A nanobody against a bacterial response regulator

The starting design is a nanobody that sits against helices, a strand and neighbouring loops of its target, a bacterial two-component response regulator.

Target sequence: MATILIADDSATSRKAISSVLEPLGHRILHADDGRDAWDKIQSLKPDLVILDILMPQMGGFEISRQMKNTASLAHIGIIILTSLKEQTNKYWGLRQGADFYLTKPAHPKELLSCVSTLLETVK

Starting nanobody: QLQLVESGGGLVQAGGSMRLSCAASGFSFIGSAGWHRQAPGKQRELVAKITDDSTYHDDSVKGRFTISRDNTKNTVYLQMNSLKVEDTAVYYCAALLLLSGEAEAYWGQGTQVTVSS

Numbering is sequential along each chain, with no antibody scheme. The binder's CDR3 covers target Phe100, Cys114 and Thr117, CDR1 meets target Asp99, CDR2 spans target His75 and Arg95, and the framework reaches the target's C-terminal end. Every structure and effect described here comes from computation, and none is measured. Each candidate mutates the incumbent, the best binder so far.

What happens to binding if we go with Thr51Asn? Nothing much, by prediction, so the incumbent stays. Threonine rests against target Gly97. Asparagine keeps that contact and adds hydrogen bonds to the backbone of target Gly97 and Ala98, which perhaps only repay the cost of displacing water.

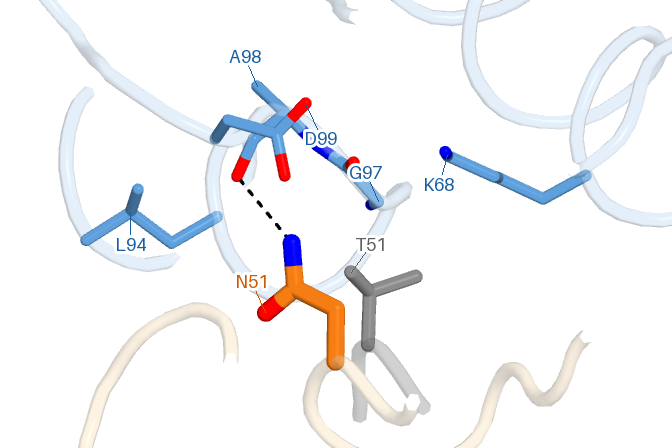
Thr51Asn, with the old side chain gray, the new one orange, and target residues including Gly97 and Ala98 blue. Only one of the repeated predictions is pictured each time, with dashes for its possible hydrogen bonds; the text counts only contacts that most of the models share.

True or false: would Lys49Tyr + Leu97Val outperform the incumbent? False; it is predicted to do far worse. Binder Lys49 forms a salt bridge with target Asp99, while binder Leu97 only grazes target Phe100. The candidate cannot be placed reliably; losing the charge may matter, but the mutations are not separated.

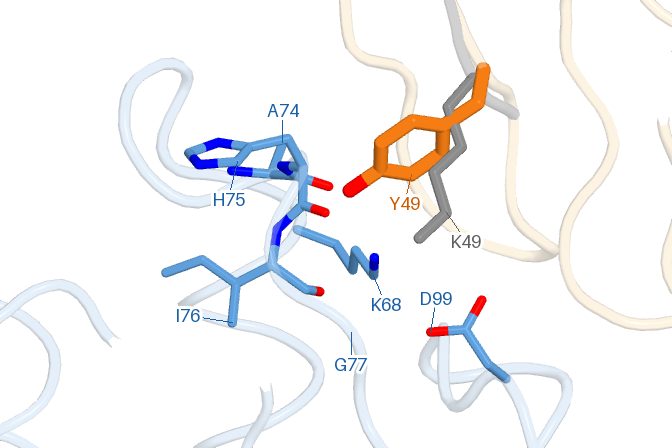
Lys49Tyr, overlaid on the earlier pose, near target Lys68, His75 and Asp99.

How would you summarise the consequence of Ala103Thr? Greatly reduced predicted binding. Alanine nestles among target Phe100, Ser113, Cys114 and Thr117, its backbone hydrogen-bonding to that serine and threonine. No dependable pose emerges, and a branched side chain plausibly lacks room.

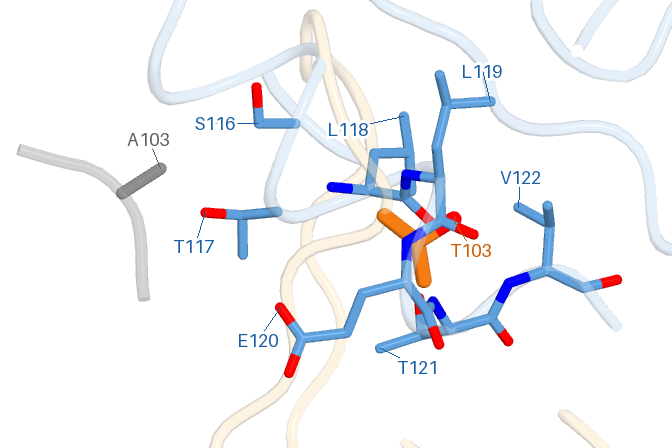
Ala103Thr, overlaid on the earlier pose, near target Thr117 and Thr121.

Is Glu104Lys expected to increase affinity? Yes, an increase is expected, and it is carried forward. Both side chains merely brush target Thr117, so direct contacts do not explain the gain. The reversed charge might act over a longer range.

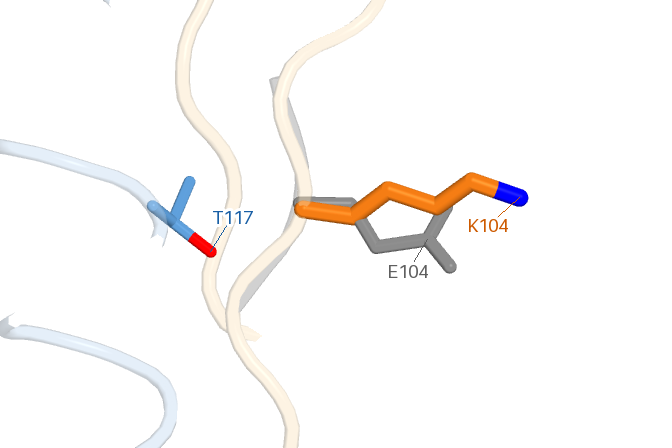
Glu104Lys beside target Thr117.

What does Tyr56Asp + Leu96Glu do to binding? Predicted binding becomes far weaker. The tyrosine lies against target Ala74 and His75, the leucine against target Phe100, Leu118 and Thr121. The new arrangement is uncertain, but burying a carboxylate in either patch is probably costly.

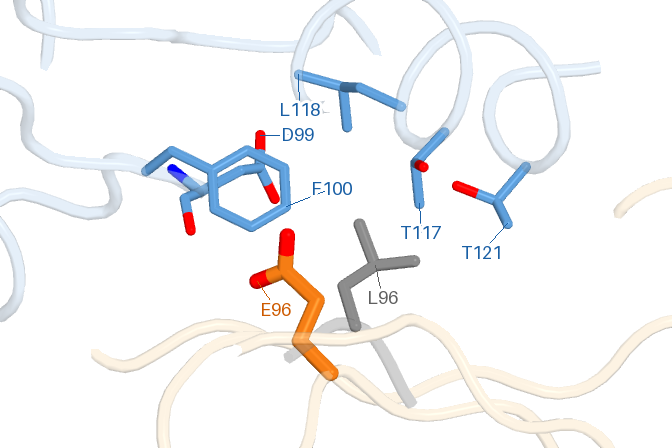
Leu96Glu, overlaid on the earlier pose, near target Phe100, Leu118 and Thr121.

Is it true that Ala103Tyr would beat the incumbent? No, it is predicted to fall far behind. Alanine's close fit between target Phe100 and the helix bearing Cys114 gives way to an unresolved pose. As with threonine, excess bulk is the likely trouble.

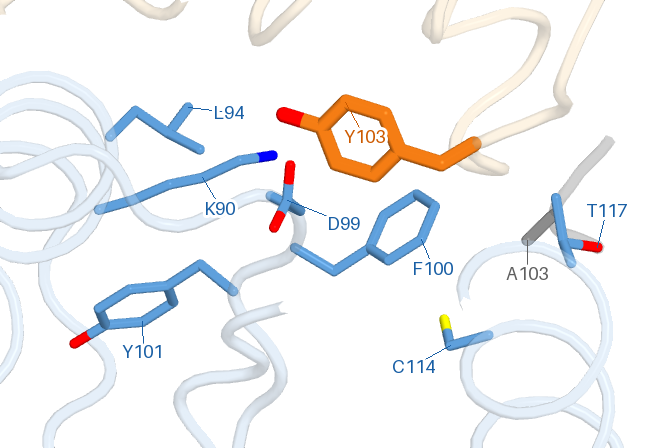
Ala103Tyr, overlaid on the earlier pose, near target Phe100 and Cys114.

In brief, what follows from Tyr56Leu? Much weaker modelled binding. Tyrosine's ring covers target Ala74 and His75, whereas the leucine candidate has no trustworthy placement. Being hydrophobic is apparently not enough here.

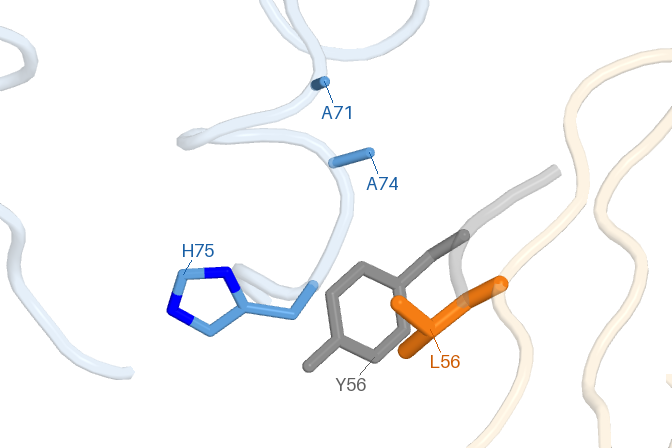
Tyr56Leu near target Ala71, Ala74 and His75.

Should we expect higher affinity from Gly101Leu? No, a decrease is expected. Glycine hardly reaches target Glu110, while leucine leans on both it and target His107. The added contact may be a poor trade, setting a greasy group against polar ones and costing the loop flexibility.

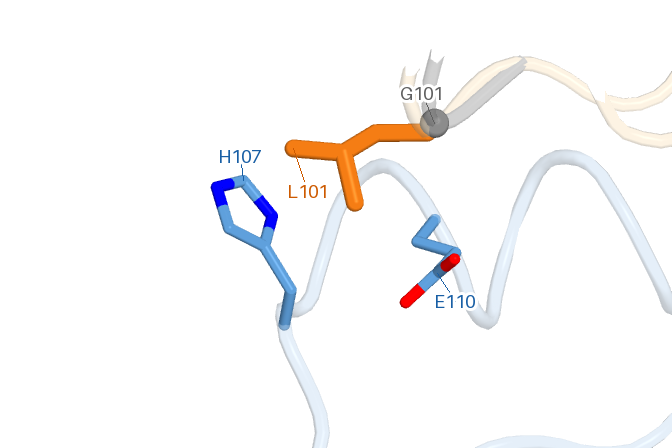
Gly101Leu beside target His107 and Glu110.

What happens with Leu96Tyr + Leu98Asp? Computed binding drops steeply. Both leucines touch target Phe100, and binder Leu98 also meets target Cys114. With the pose now unsettled, the cause could be tyrosine's bulk, aspartate's charge on a nonpolar surface, or both.

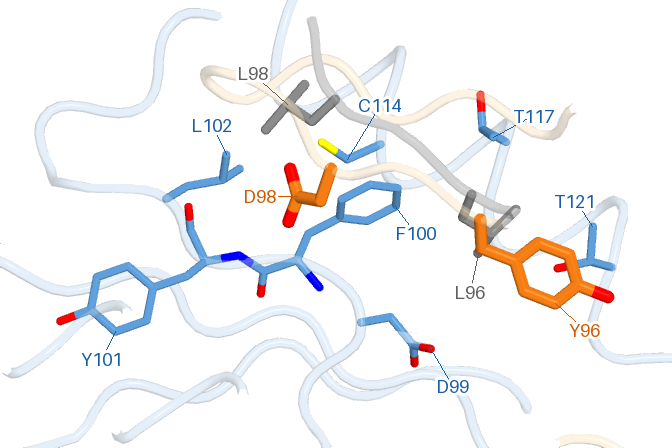
Leu96Tyr + Leu98Asp, overlaid on the earlier pose, near target Phe100, Cys114 and Thr121.

True or false: would Ser32Gly bind better than the incumbent? False; the prediction is far worse. Serine hydrogen-bonds to target Asp99. Glycine has no hydroxyl to offer, which may be why this candidate finds no convincing fit.

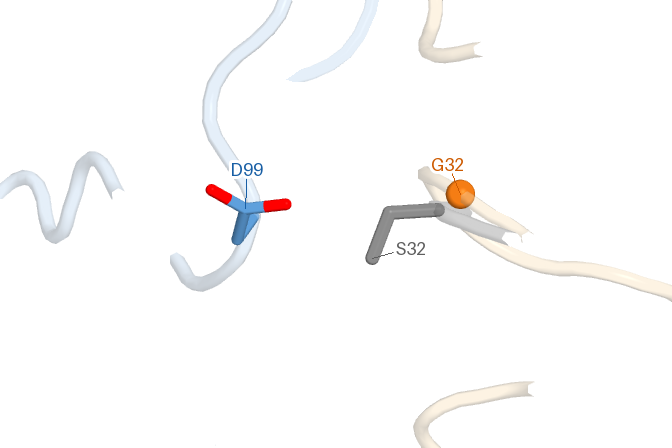
Ser32Gly, overlaid on the earlier pose, near target Asp99.

How would you sum up Leu98Phe + Glu102Thr? Sharply reduced predicted binding. The leucine fits against target Phe100 and Cys114, while the glutamate only skims target Ser113. Crowding by phenylalanine is a reasonable suspicion, but the new contacts are unknown and neither mutation is tried alone.

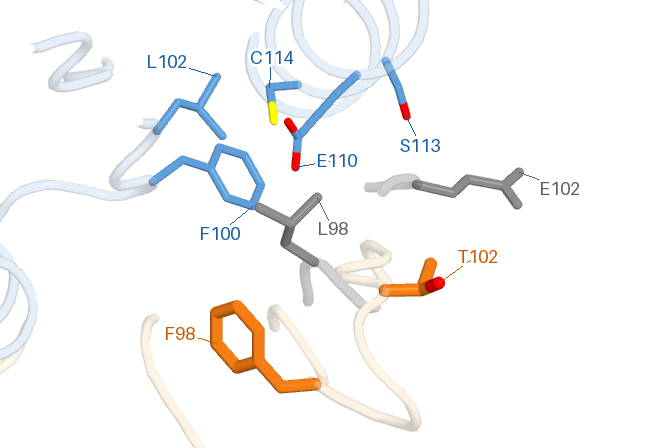
Leu98Phe + Glu102Thr, overlaid on the earlier pose, near target Phe100, Ser113 and Cys114.

Is Ser32Arg expected to raise affinity? No, a large decrease is expected. Arginine replaces serine's hydrogen bond to target Asp99 with a salt bridge and adds hydrogen bonds to target Thr121. However, binder His36 loses its packing against that threonine, suggesting that the long side chain disturbs the surrounding fit.

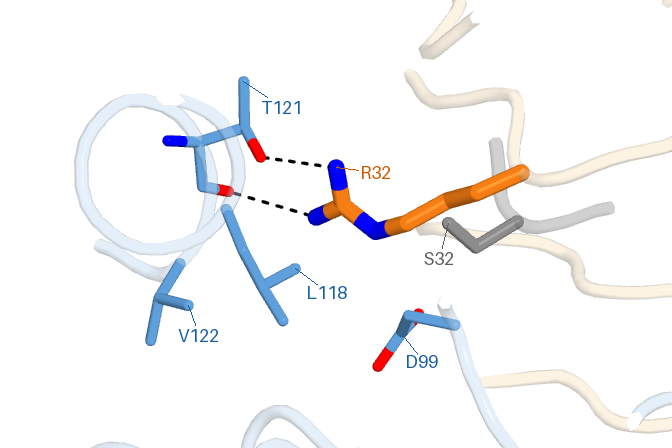
Ser32Arg near target Asp99 and Thr121.

What if we go with Ser32Thr? Predicted binding improves, and this becomes the incumbent. Threonine keeps the hydrogen bond to target Asp99. Binder Lys49 trades its salt bridge with that aspartate for packing against target His75 and a hydrogen bond to its backbone. Packing is lost between binder His36 and target Thr121, and between binder Leu96 and target Leu118. Since arginine also costs that His36 contact, its loss alone cannot explain arginine's result; the position seems to prefer a small hydroxyl-bearing residue.

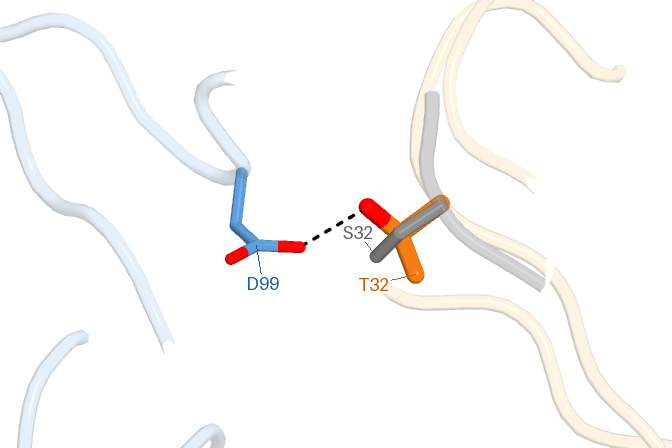
Ser32Thr beside target Asp99.

Would Asp52Gly + Ala103Pro outperform the incumbent, true or false? False; it is predicted to underperform badly. The aspartate touches target Arg95, and the alanine's backbone bonds to target Ser113 and Thr117. Proline lacks an amide hydrogen and could upset that bonding, though the pose is doubtful and glycine may contribute.

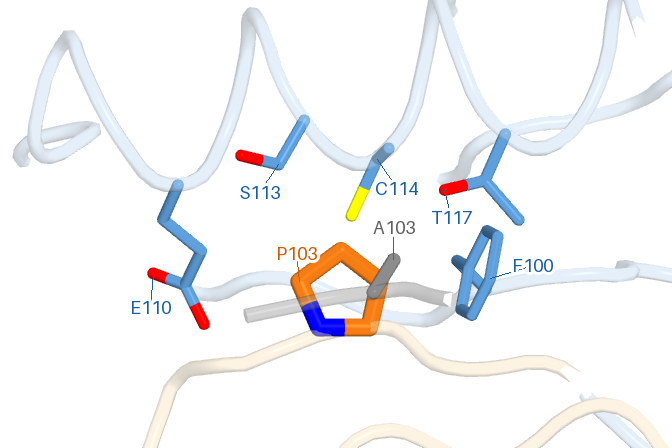
Ala103Pro near target Phe100, Ser113 and Thr117.

What, in short, is the effect of Lys49His? A large loss of computed binding. Lysine reaches the backbone of target His75 despite the like charge of target Lys68 nearby. Histidine, shorter and mostly neutral, may be unable to do so, and it yields no reliable complex.

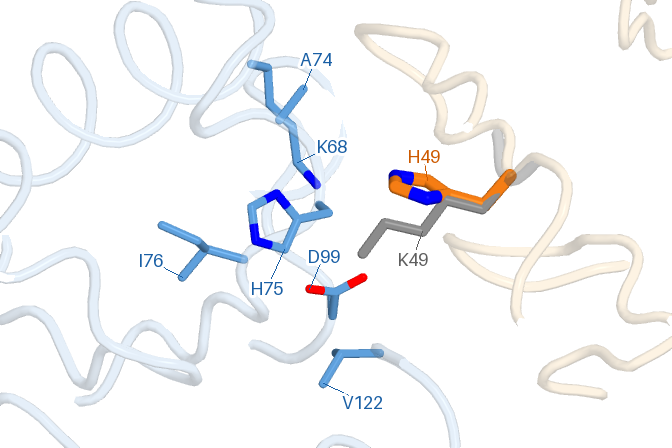
Lys49His, overlaid on the earlier pose, near target Lys68, His75 and Asp99.

Do we expect Lys49Leu to strengthen binding? No, we expect a steep decline, again without a clear pose. Leucine removes any repulsion from target Lys68, but its side chain cannot hydrogen-bond to target His75. Every replacement tried is consistent with a need for lysine's long reach and charged tip.

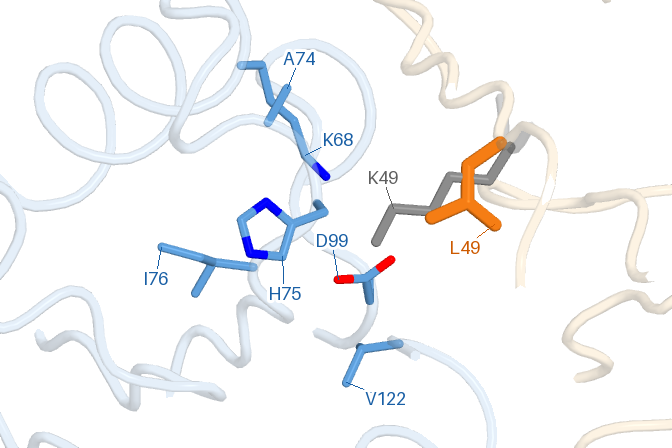
Lys49Leu, overlaid on the earlier pose, near target Lys68, His75 and Asp99.

What becomes of binding with Ala33Val + Asp52Trp? It is predicted to improve, and both mutations are kept. Binder position 33 makes no lasting target contact before or after, while tryptophan, like aspartate, lies against target Arg95. An aromatic face suits arginine, and valine might steady the binder internally, but neither can be credited alone.

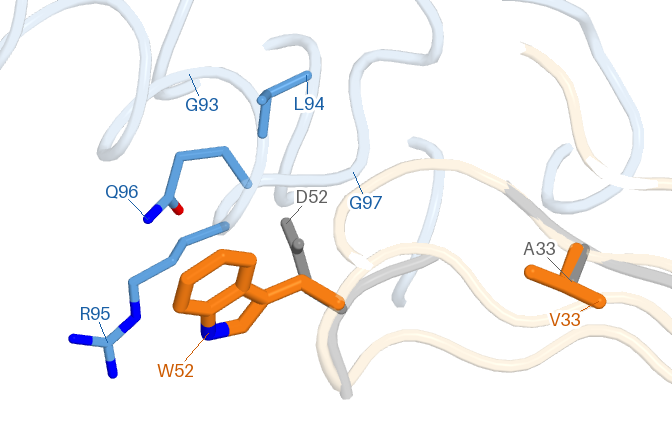
Ala33Val + Asp52Trp, with target Leu94, Arg95 and Gly97.

True or false: would Tyr56Pro surpass the incumbent? False; predicted binding is weaker. Proline gives up tyrosine's contacts with target Ala74 and His75. Elsewhere, binder Lys49 regains its salt bridge to target Asp99, binder Trp52 meets target Tyr91, and binder Ala103 settles against target Thr117, apparently without making up the loss.

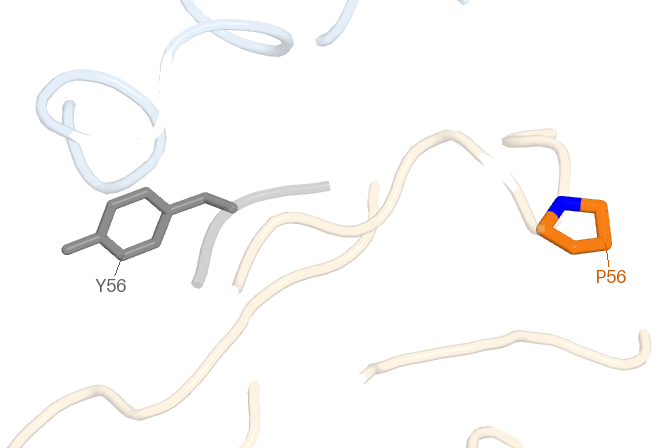
Tyr56Pro, with the old binder overlaid on the new pose and no target residue near enough to draw.

The best design overall is therefore Ser32Thr + Ala33Val + Asp52Trp + Glu104Lys. It has a confidently modelled interface and is predicted to bind far better than the start.

Final nanobody: QLQLVESGGGLVQAGGSMRLSCAASGFSFIGTVGWHRQAPGKQRELVAKITWDSTYHDDSVKGRFTISRDNTKNTVYLQMNSLKVEDTAVYYCAALLLLSGEAKAYWGQGTQVTVSS

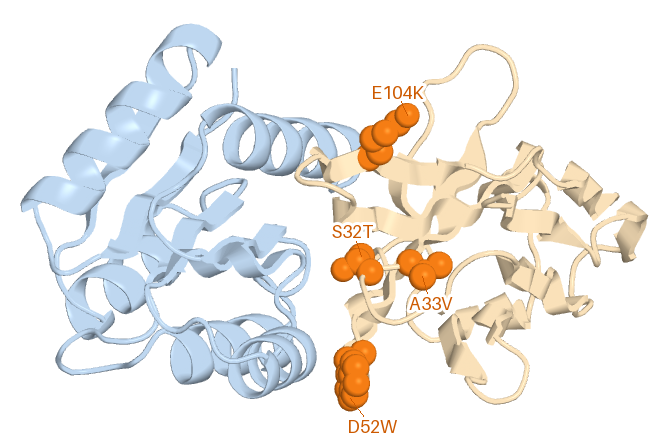
The final complex, with the target pale blue, the binder pale orange and side chains that differ from the start as orange spheres.

So what does this target want from a binder? Around target Phe100 and Cys114, the predictions favor a snug nonpolar patch of binder Leu96, Leu98 and Ala103, the alanine small enough to bring its backbone against the target helix. They favor a small hydroxyl-bearing residue, preferably threonine, at binder position 32 facing target Asp99, and binder Lys49 and Tyr56 beside target His75. They also favor lysine at binder position 104, and binder Val33 and Trp52 taken together, though the reasons are less clear.

The predictions argue against enlarging binder Ala103, putting leucine at binder position 101, or replacing binder Lys49 or Tyr56. On the evidence of paired mutations only, they also discourage acidic or aromatic substitutes for binder Leu96 and Leu98. Extra contacts alone are a poor guide, since several candidates gain them with no rise in predicted binding.